Scientist: The starting design is a nanobody, with this sequence: ELQLVESGGGLVQAGGSLTVSCAASGDTLNINVQGWSRQAPGKERELVAEIDVEGETDYADTVKGRFTISRDNAKNTLYLQMNSLKPEDTAMYYCAALRIRDVEVARHWGQGTQVTVSG

Its target is a Peptidase_C39 like family protein from Actinomycetes: MIAPDGLPWGRLKQPDRLSCGAAVLVVARMLSDEVYAGRVLPRFAEEVLATHREVVGWWPRALGTPPWALLRHLPGRHRLTRPDFAAVLAAAEHDPVPVYVGTRVLPRHVVLVVAAAHGTWVVYDPARGGLVTVDAEQHAQDRLPFGRWHHAWWALVPRATPGARPRTR

Predicted starting complex, target first:
């Protein structure tokens, strides 16, 4: 039950280039569990690395964390969807939303939309350890501000009711 | 349907070289990543090498500098050149492909080709 402006975002940098998905998982859990957040903050990098080691099966290293790992471990239930700007904006008013970003041909990185503000996404980027905003035009024009990763690939949108999780392949 | 068939495995002496191949057939369009994994008896399958649709490659630390992945798009064939082979490289080598269509992520595997490094 920590508000998005209640976390020390600058201290929440992923410890290596492959752990962005794990960082997103840890932060999503911190936002939903204040006791967990207090325990993990002083050892954030260690928790992220431990979480990352739970990934199973073949998944290209260039693509980071497989979506089914996030779906399995996120607090609450989520669905893998197209990264529709308005749908993510609406969901982010209530729950954080992981979004995969990358080049136009490959997903490369995972970020976490932690809030909606004035028609924009407020986004935690584990590569930098900070927040950045994204507006509808940046999204529509493939000009997302995540380094080289300008294109949104997928969103993991929270479900309001119990439902089937996407099957992993 | 996309099908992957490996070939070129066999027995080779330590320090030797071997090239394995993976022929792709069927629905070969729009493959996002191709690669090689291996599984030694009693061990989990591990990534060996990968090449993505942008041409970027990545290698497991244990094979860096010794193995080279390459792709011939005209022949729909993926290669793994293995040099300076060690007994610990002994494994079943699997070709893999990953395809993303919208929200569907499909992984395809070949049946494998055995590489055995003696000595």
């Amino acid at each position: 039950m920590i508000a998005p402006d209640g976390l020390p975002w600058g201290r929440l940098k992923q410890p290596d280039r492959l752990s962005c998905g794990a960082a997103v998982l840890v932060v999503a859990r911190m936002l939903s569990d204040e006791v967990y957040a207090g325990r993990v903050l002083p050892r954030f990098a260690e928790e992220v690395l431990a979480t990352h080691r739970e990934v199973v099966g073949w998944w290209p290293r260039a693509l980071g964390t497989p979506p089914w790992a996030l779906l399995r471990h996120l607090p609450g239930r989520h669905r893998l969807t197209r990264p529709d700007f308005a749908a993510v904006l609406a969901a982010a008013e209530h729950d954080p939303v992981p979004v995969y970003v990358g080049t136009r041909v490959l997903p490369r990185h995972v970020v976490l939309v932690v809030a909606a503000a004035h028609g924009t996404w407020v986004v935690y980027d584990p590569a930098r350890g900070g927040l950045v905003t994204v507006d509808a035009e940046q999204h529509a024009q493939d000009r997302l501000p995540f380094g080289r990763w300008h294109h949104a690939w997928w969103a993991l949108v929270p479900r309001a009711t119990p439902g089937a999780r996407p099957r992993t392949r | 349907e996309l099908q992957l068939v490996e070939s070129g495995g066999g027995l080779v002496q330590a320090g030797g070289s071997l090239t394995v191949s993976c022929a792709a057939s069927g629905d070969t369009l729009n493959i996002n990543v191709q690669g090689w994994s291996r599984q030694a008896p009693g061990k989990e399958r591990e990534l060996v090498a990968e090449i993505d649709v942008e041409g970027e490659t990545d290698y497991a630390d244990t094979v860096k500098g010794r193995f080279t992945i390459s792709r011939d798009n005209a022949k729909n064939t993926l290669y793994l050149q293995m040099n300076s082979l060690k007994p610990e490289d002994t494994a079943m080598y699997y070709c893999a492909a990953l395809r993303i269509r919208d929200v569907e992520v499909a992984r395809h595997w070949g049946q494998g080709t055995q590489v055995t490094v003696s000595g």

How does the nanobody sit?

Colleague: All structures and outcomes here come from computation, not experiment. Numbering is sequential along each chain, not an antibody scheme. The binder's acidic CDR2 meets target R61 and R108, while CDR3 lies against target W58, W59, W68, W153 and W154 and reaches L80 through R82.

Scientist: Binder D102 packs against target R82, forms a salt bridge with it, and makes a backbone hydrogen bond to target W154. What does D102E do?

Colleague: It ranks worse, so the start remains our baseline. Only the backbone bond survives, suggesting that the extra methylene misplaces the charge.

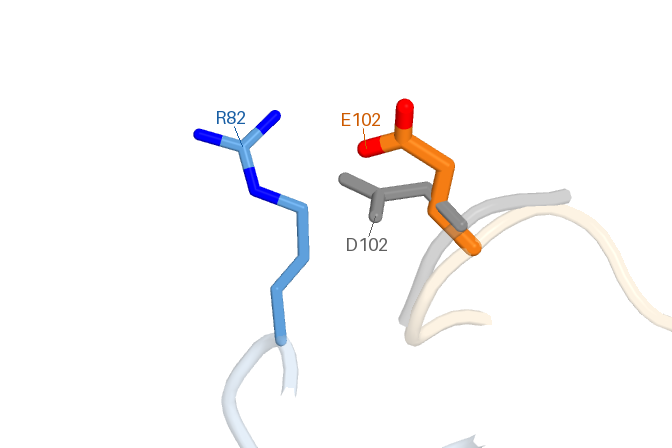
D102E beside target R82, with the old side chain gray, the new one orange and the target blue. Here and below, any dashes link polar atoms that lie close in one sampled model; the text counts only contacts that most of the models share.

Scientist: What about E50Y with V53Y? Binder E50 touches target P60 and R61 and bonds to the R61 and A62 backbone; binder V53 touches target V105 and L106.

Colleague: Predicted affinity falls. Y50 loses target R61, and Y53 loses target L106. The rings may fit poorly, though either could be responsible.

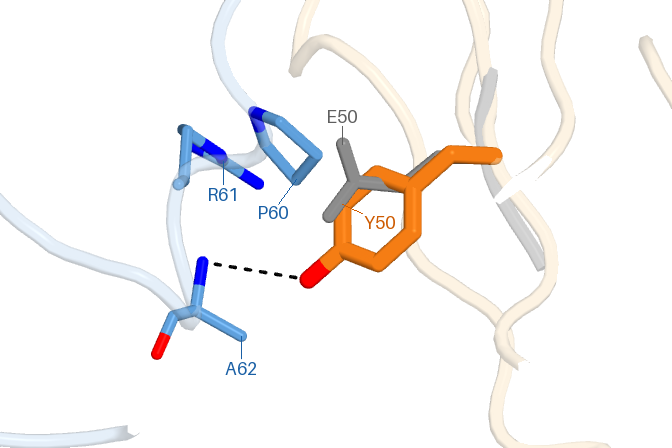
E50Y with target P60, R61 and A62.

Scientist: Binder V103 rests on target L80 and T81. How does V103L fare?

Colleague: It is predicted to bind more tightly and becomes the baseline. Leucine contacts target T81 and R82, and its longer reach probably covers that surface better.

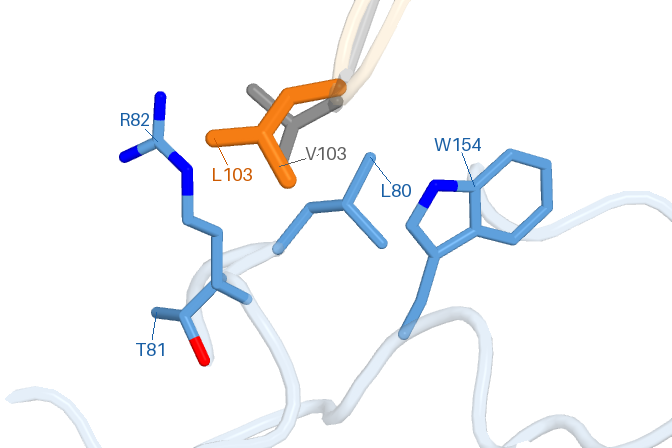
V103L with target L80, T81, R82 and W154.

Scientist: Suppose L103V reverses that, while V53A trims the side chain against target V105 and L106?

Colleague: The mutant scores below the baseline. A53 only grazes its partners, while V103 touches target L80 through R82. Giving up leucine could be explanation enough.

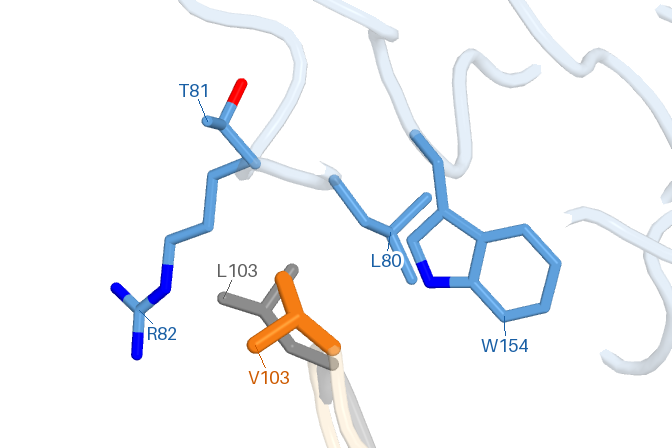
L103V with target L80, T81, R82 and W154.

Scientist: Binder D58 lies against target R61 in a salt bridge. What happens with D58Y?

Colleague: Predicted affinity is about the same, and the baseline stays. Tyrosine still lies against the arginine, perhaps making up for the lost charge pair.

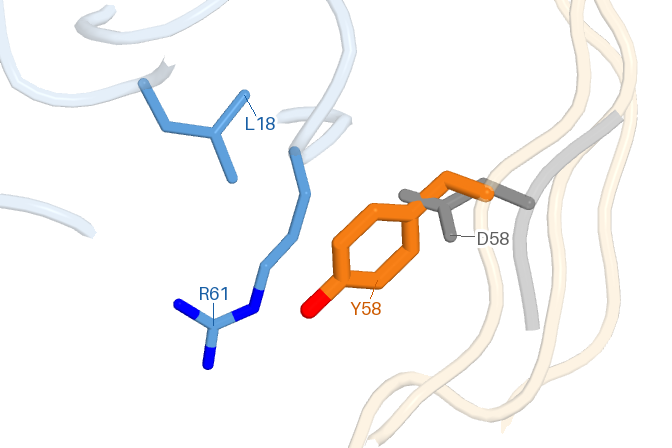
D58Y with target L18 and R61.

Scientist: And R107S, where the binder's arginine leans on target W58 and W68?

Colleague: It ranks about level and is not kept. Serine has no stable contact, so the arginine's packing seems dispensable in this baseline.

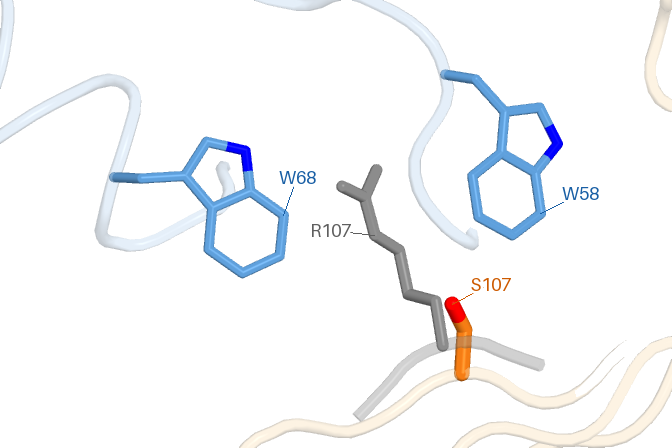
R107S with target W58 and W68.

Scientist: With leucine next door, binder D102 still pairs with target R82 and bonds to W154. What does D102E do here?

Colleague: Predicted affinity is lower. Again the backbone bond stays and the salt bridge goes, so length appears to matter alongside charge.

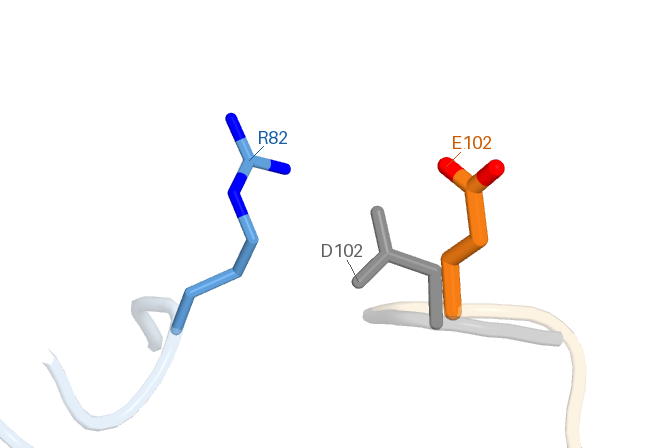
D102E with target R82.

Scientist: How about L103V with R107Y? The leucine touches target T81 and R82, the arginine target W58 and W68.

Colleague: That pair ranks worse. V103 spans target L80 through R82, and Y107 meets target W58 and W59. Losing leucine is a plausible cause, but tyrosine's own effect is not isolated.

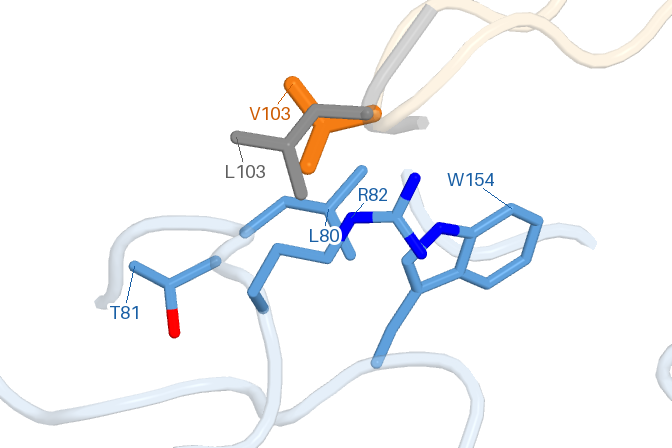
L103V with target L80, T81, R82 and W154.

Scientist: E50D shortens the acid that bonds to the backbone of target R61 and A62. Does that matter?

Colleague: Predicted affinity holds roughly steady, and E50 stays. Aspartate keeps the target P60 contact and the R61 backbone bond, which may suffice.

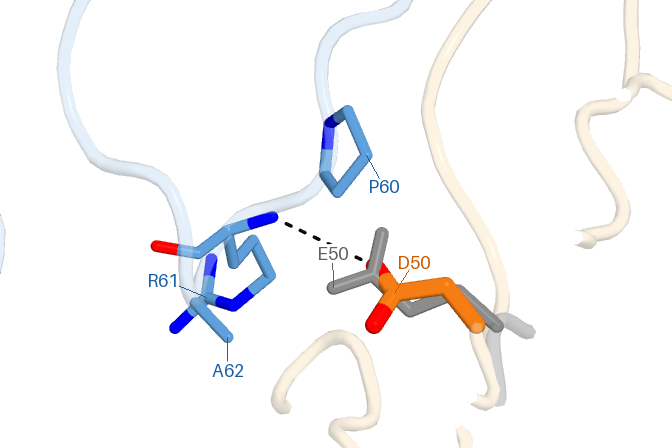
E50D with target P60, R61 and A62.

Scientist: Then E50R at that site, together with Y59S, whose tyrosine only brushes target R61?

Colleague: The mutant is predicted to bind far more weakly. R50 bonds to the target W59 backbone but brings positive charge near target R61, and S59 has no lasting contact. Repulsion is a likely cause, though removing the tyrosine may contribute.

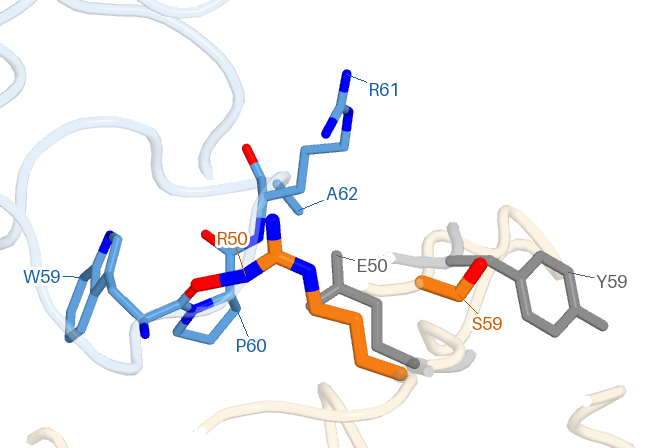
E50R and Y59S with target W59, P60, R61 and A62.

Scientist: What of D102R with L103K, replacing the salt bridge to target R82 and the packing against T81 and R82?

Colleague: It scores far below the baseline. No reliable bound arrangement emerges, so new contacts are unknown. Two positive side chains near target R82 would plausibly be repelled.

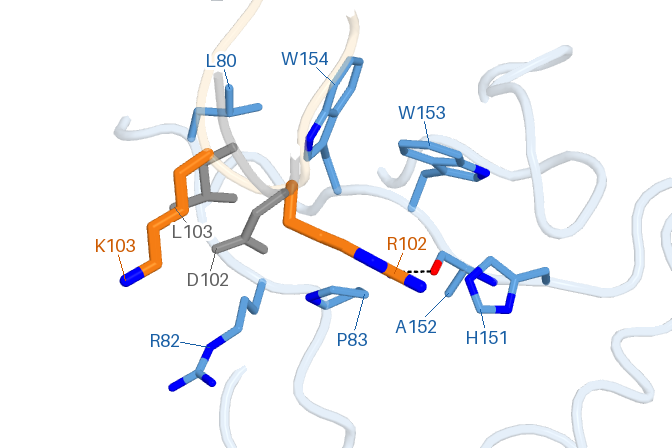
D102R and L103K with target residues including L80, R82, W153 and W154.

Scientist: Consider E50L with A96Y. The glutamate bonds to the target backbone at R61 and A62, and the alanine touches target W58.

Colleague: Predicted affinity falls. L50 retains only target P60, Y96 finds no steady partner, and binder D58 loses its salt bridge. Leucine's side chain cannot hydrogen bond, which may explain part of it.

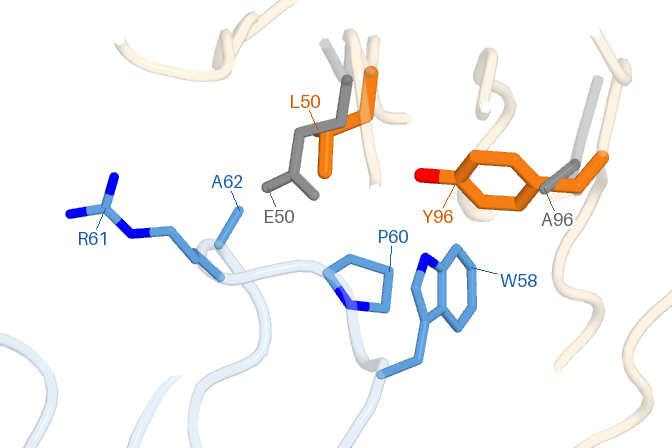
E50L and A96Y with target W58, P60, R61 and A62.

Scientist: And N32K with L103W? Binder N32 bonds to the backbone of target V105, while the leucine covers target T81 and R82.

Colleague: This ranks worse. K32 touches target L106 instead, W103 meets target R82 and W154, and binder D102 loses its salt bridge. Either missing polar interaction could matter.

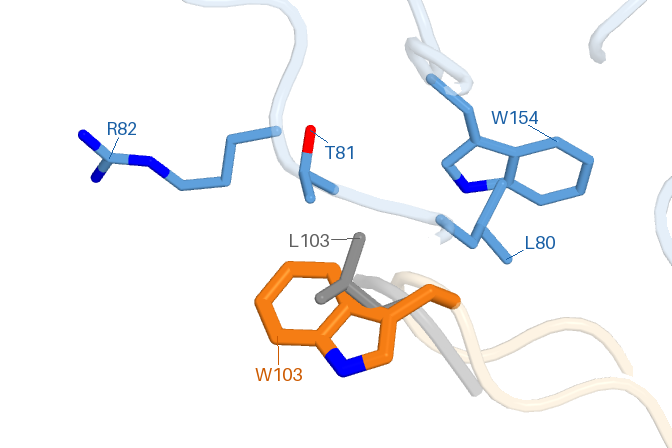
L103W with target L80, T81, R82 and W154.

Scientist: Binder D58 pairs with target R61, and binder V105 sits among target W59, W68 and W154. What do D58I and V105M do together?

Colleague: Predicted affinity rises, and both join the baseline. I58 rests against target R61, M105 reaches target P67, W68 and W154, and binder framework residues S37 and R45 gain target W58. Flexible methionine may fill the aromatic patch better, but neither replacement can be credited alone.

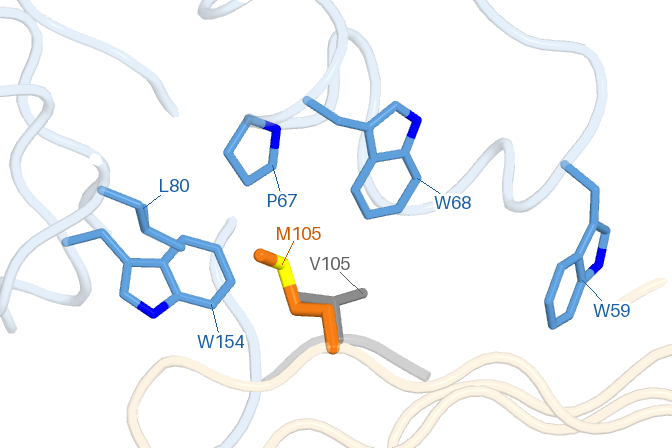
V105M with target W59, P67, W68, L80 and W154.

Scientist: From there, what about V53A with I58Y? The valine now touches only target V105, and the isoleucine target R61.

Colleague: The mutant scores above the baseline and replaces it. A53 scarcely reaches target V105, Y58 lies against target R61, and binder L47 gains target W59. An aromatic ring can suit arginine, though tyrosine earlier only matched aspartate, so the alanine or the changed surroundings may matter.

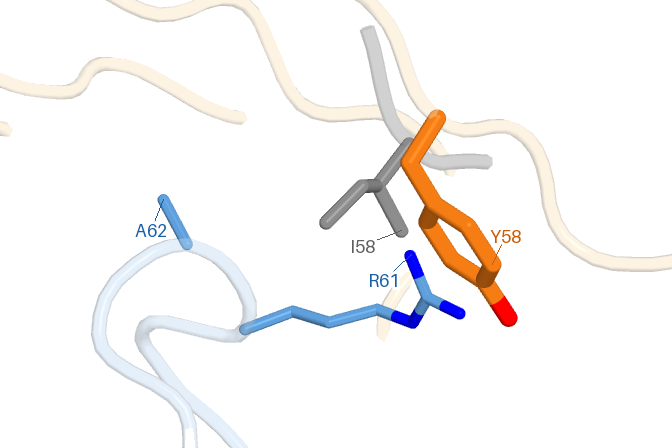
I58Y with target R61 and A62.

Scientist: How do V33P and E54Y fare together? Binder V33 touches target W59 and A62; binder E54 touches target V105, bonds to T103 and pairs with R108.

Colleague: Predicted affinity is far lower, with no dependable placement on the target. Proline might distort CDR1, and tyrosine cannot supply the salt bridge.

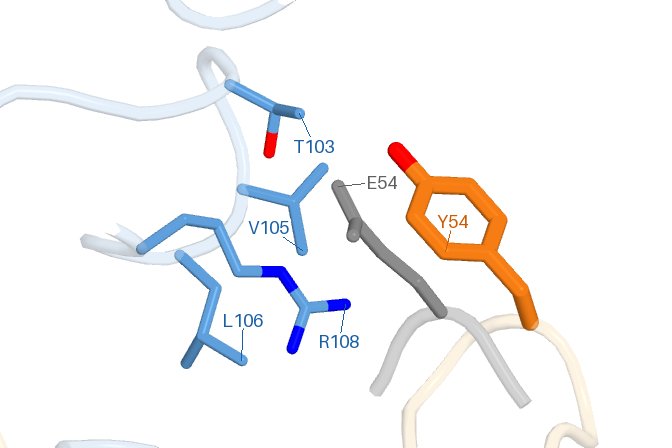
E54Y laid onto the earlier design's pose, with target T103, V105, L106 and R108.

Scientist: Binder A106 has no steady contact with the target. Does A106E change anything?

Colleague: It is predicted to bind more weakly. Glutamate finds no partner either, and the contacts do not explain the drop.

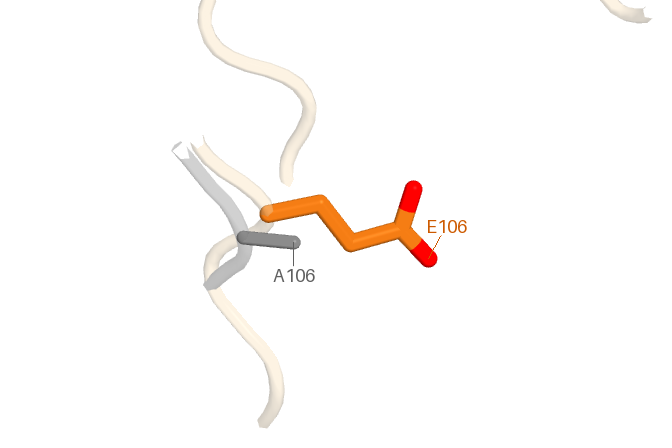
A106E, with no target residue close enough to draw.

Scientist: Binder R107 now rests on target W59 and W68. What does R107S do in this setting?

Colleague: It ranks far worse. Serine loses both contacts, binder S37 and R45 lose target W58, and binder L47 loses target W59. The same replacement was neutral earlier, so the arginine may now support framework packing that the earlier baseline lacked.

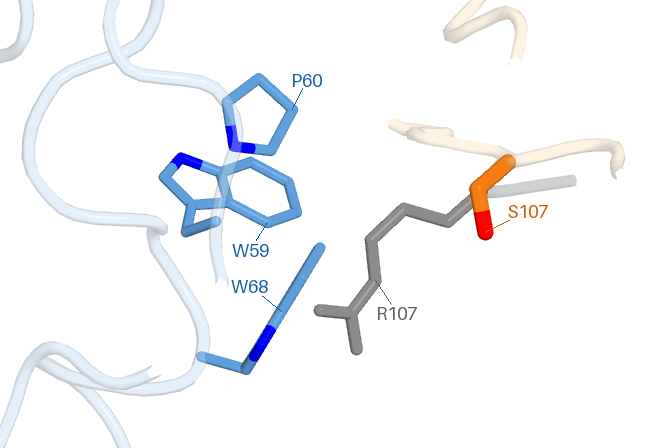
R107S with target W59, P60 and W68.

Scientist: Which design comes out best overall?

Colleague: The one carrying V53A, D58Y, V103L and V105M. It ranks far better than the start, with moderate confidence in its predicted interface. Its sequence is: ELQLVESGGGLVQAGGSLTVSCAASGDTLNINVQGWSRQAPGKERELVAEIDAEGETYYADTVKGRFTISRDNAKNTLYLQMNSLKPEDTAMYYCAALRIRDLEMARHWGQGTQVTVSG

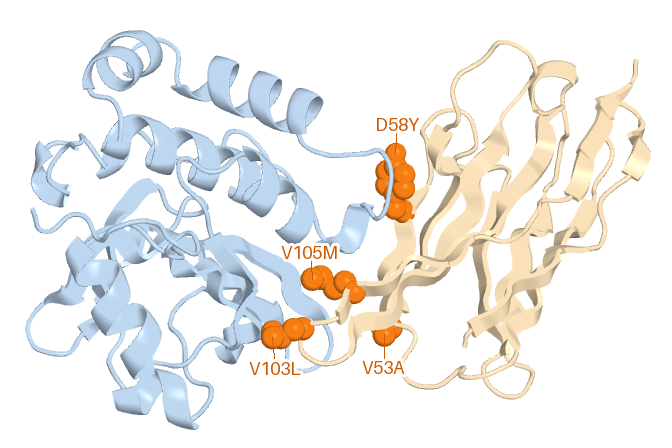
The whole final complex, target pale blue and binder pale orange, with side chains that differ from the start as orange spheres.

Scientist: So what does this target want from a binder?

Colleague: The predictions favor well-placed acids near its arginines: aspartate at binder 102 for target R82, either acid at binder 50 for the backbone at target R61, and probably binder D52 and E54 for target R108, though neither is varied alone. Binder 58 needs no charge, and tyrosine serves there against target R61.

They also favor longer side chains in CDR3: leucine at binder 103 along target L80 through R82, and, in the final combination, methionine at 105 and arginine at 107 against the target's tryptophans, where binder L98 and I100 also pack.

They disfavor glutamate at binder 102 or 106, valine at 103, and serine at 107 once the framework packs as it does in the final design. Mutants that put positive charge beside target R61 or R82, or combine proline at binder 33 with loss of the acid at 54, rank far worse, although that evidence comes from paired replacements.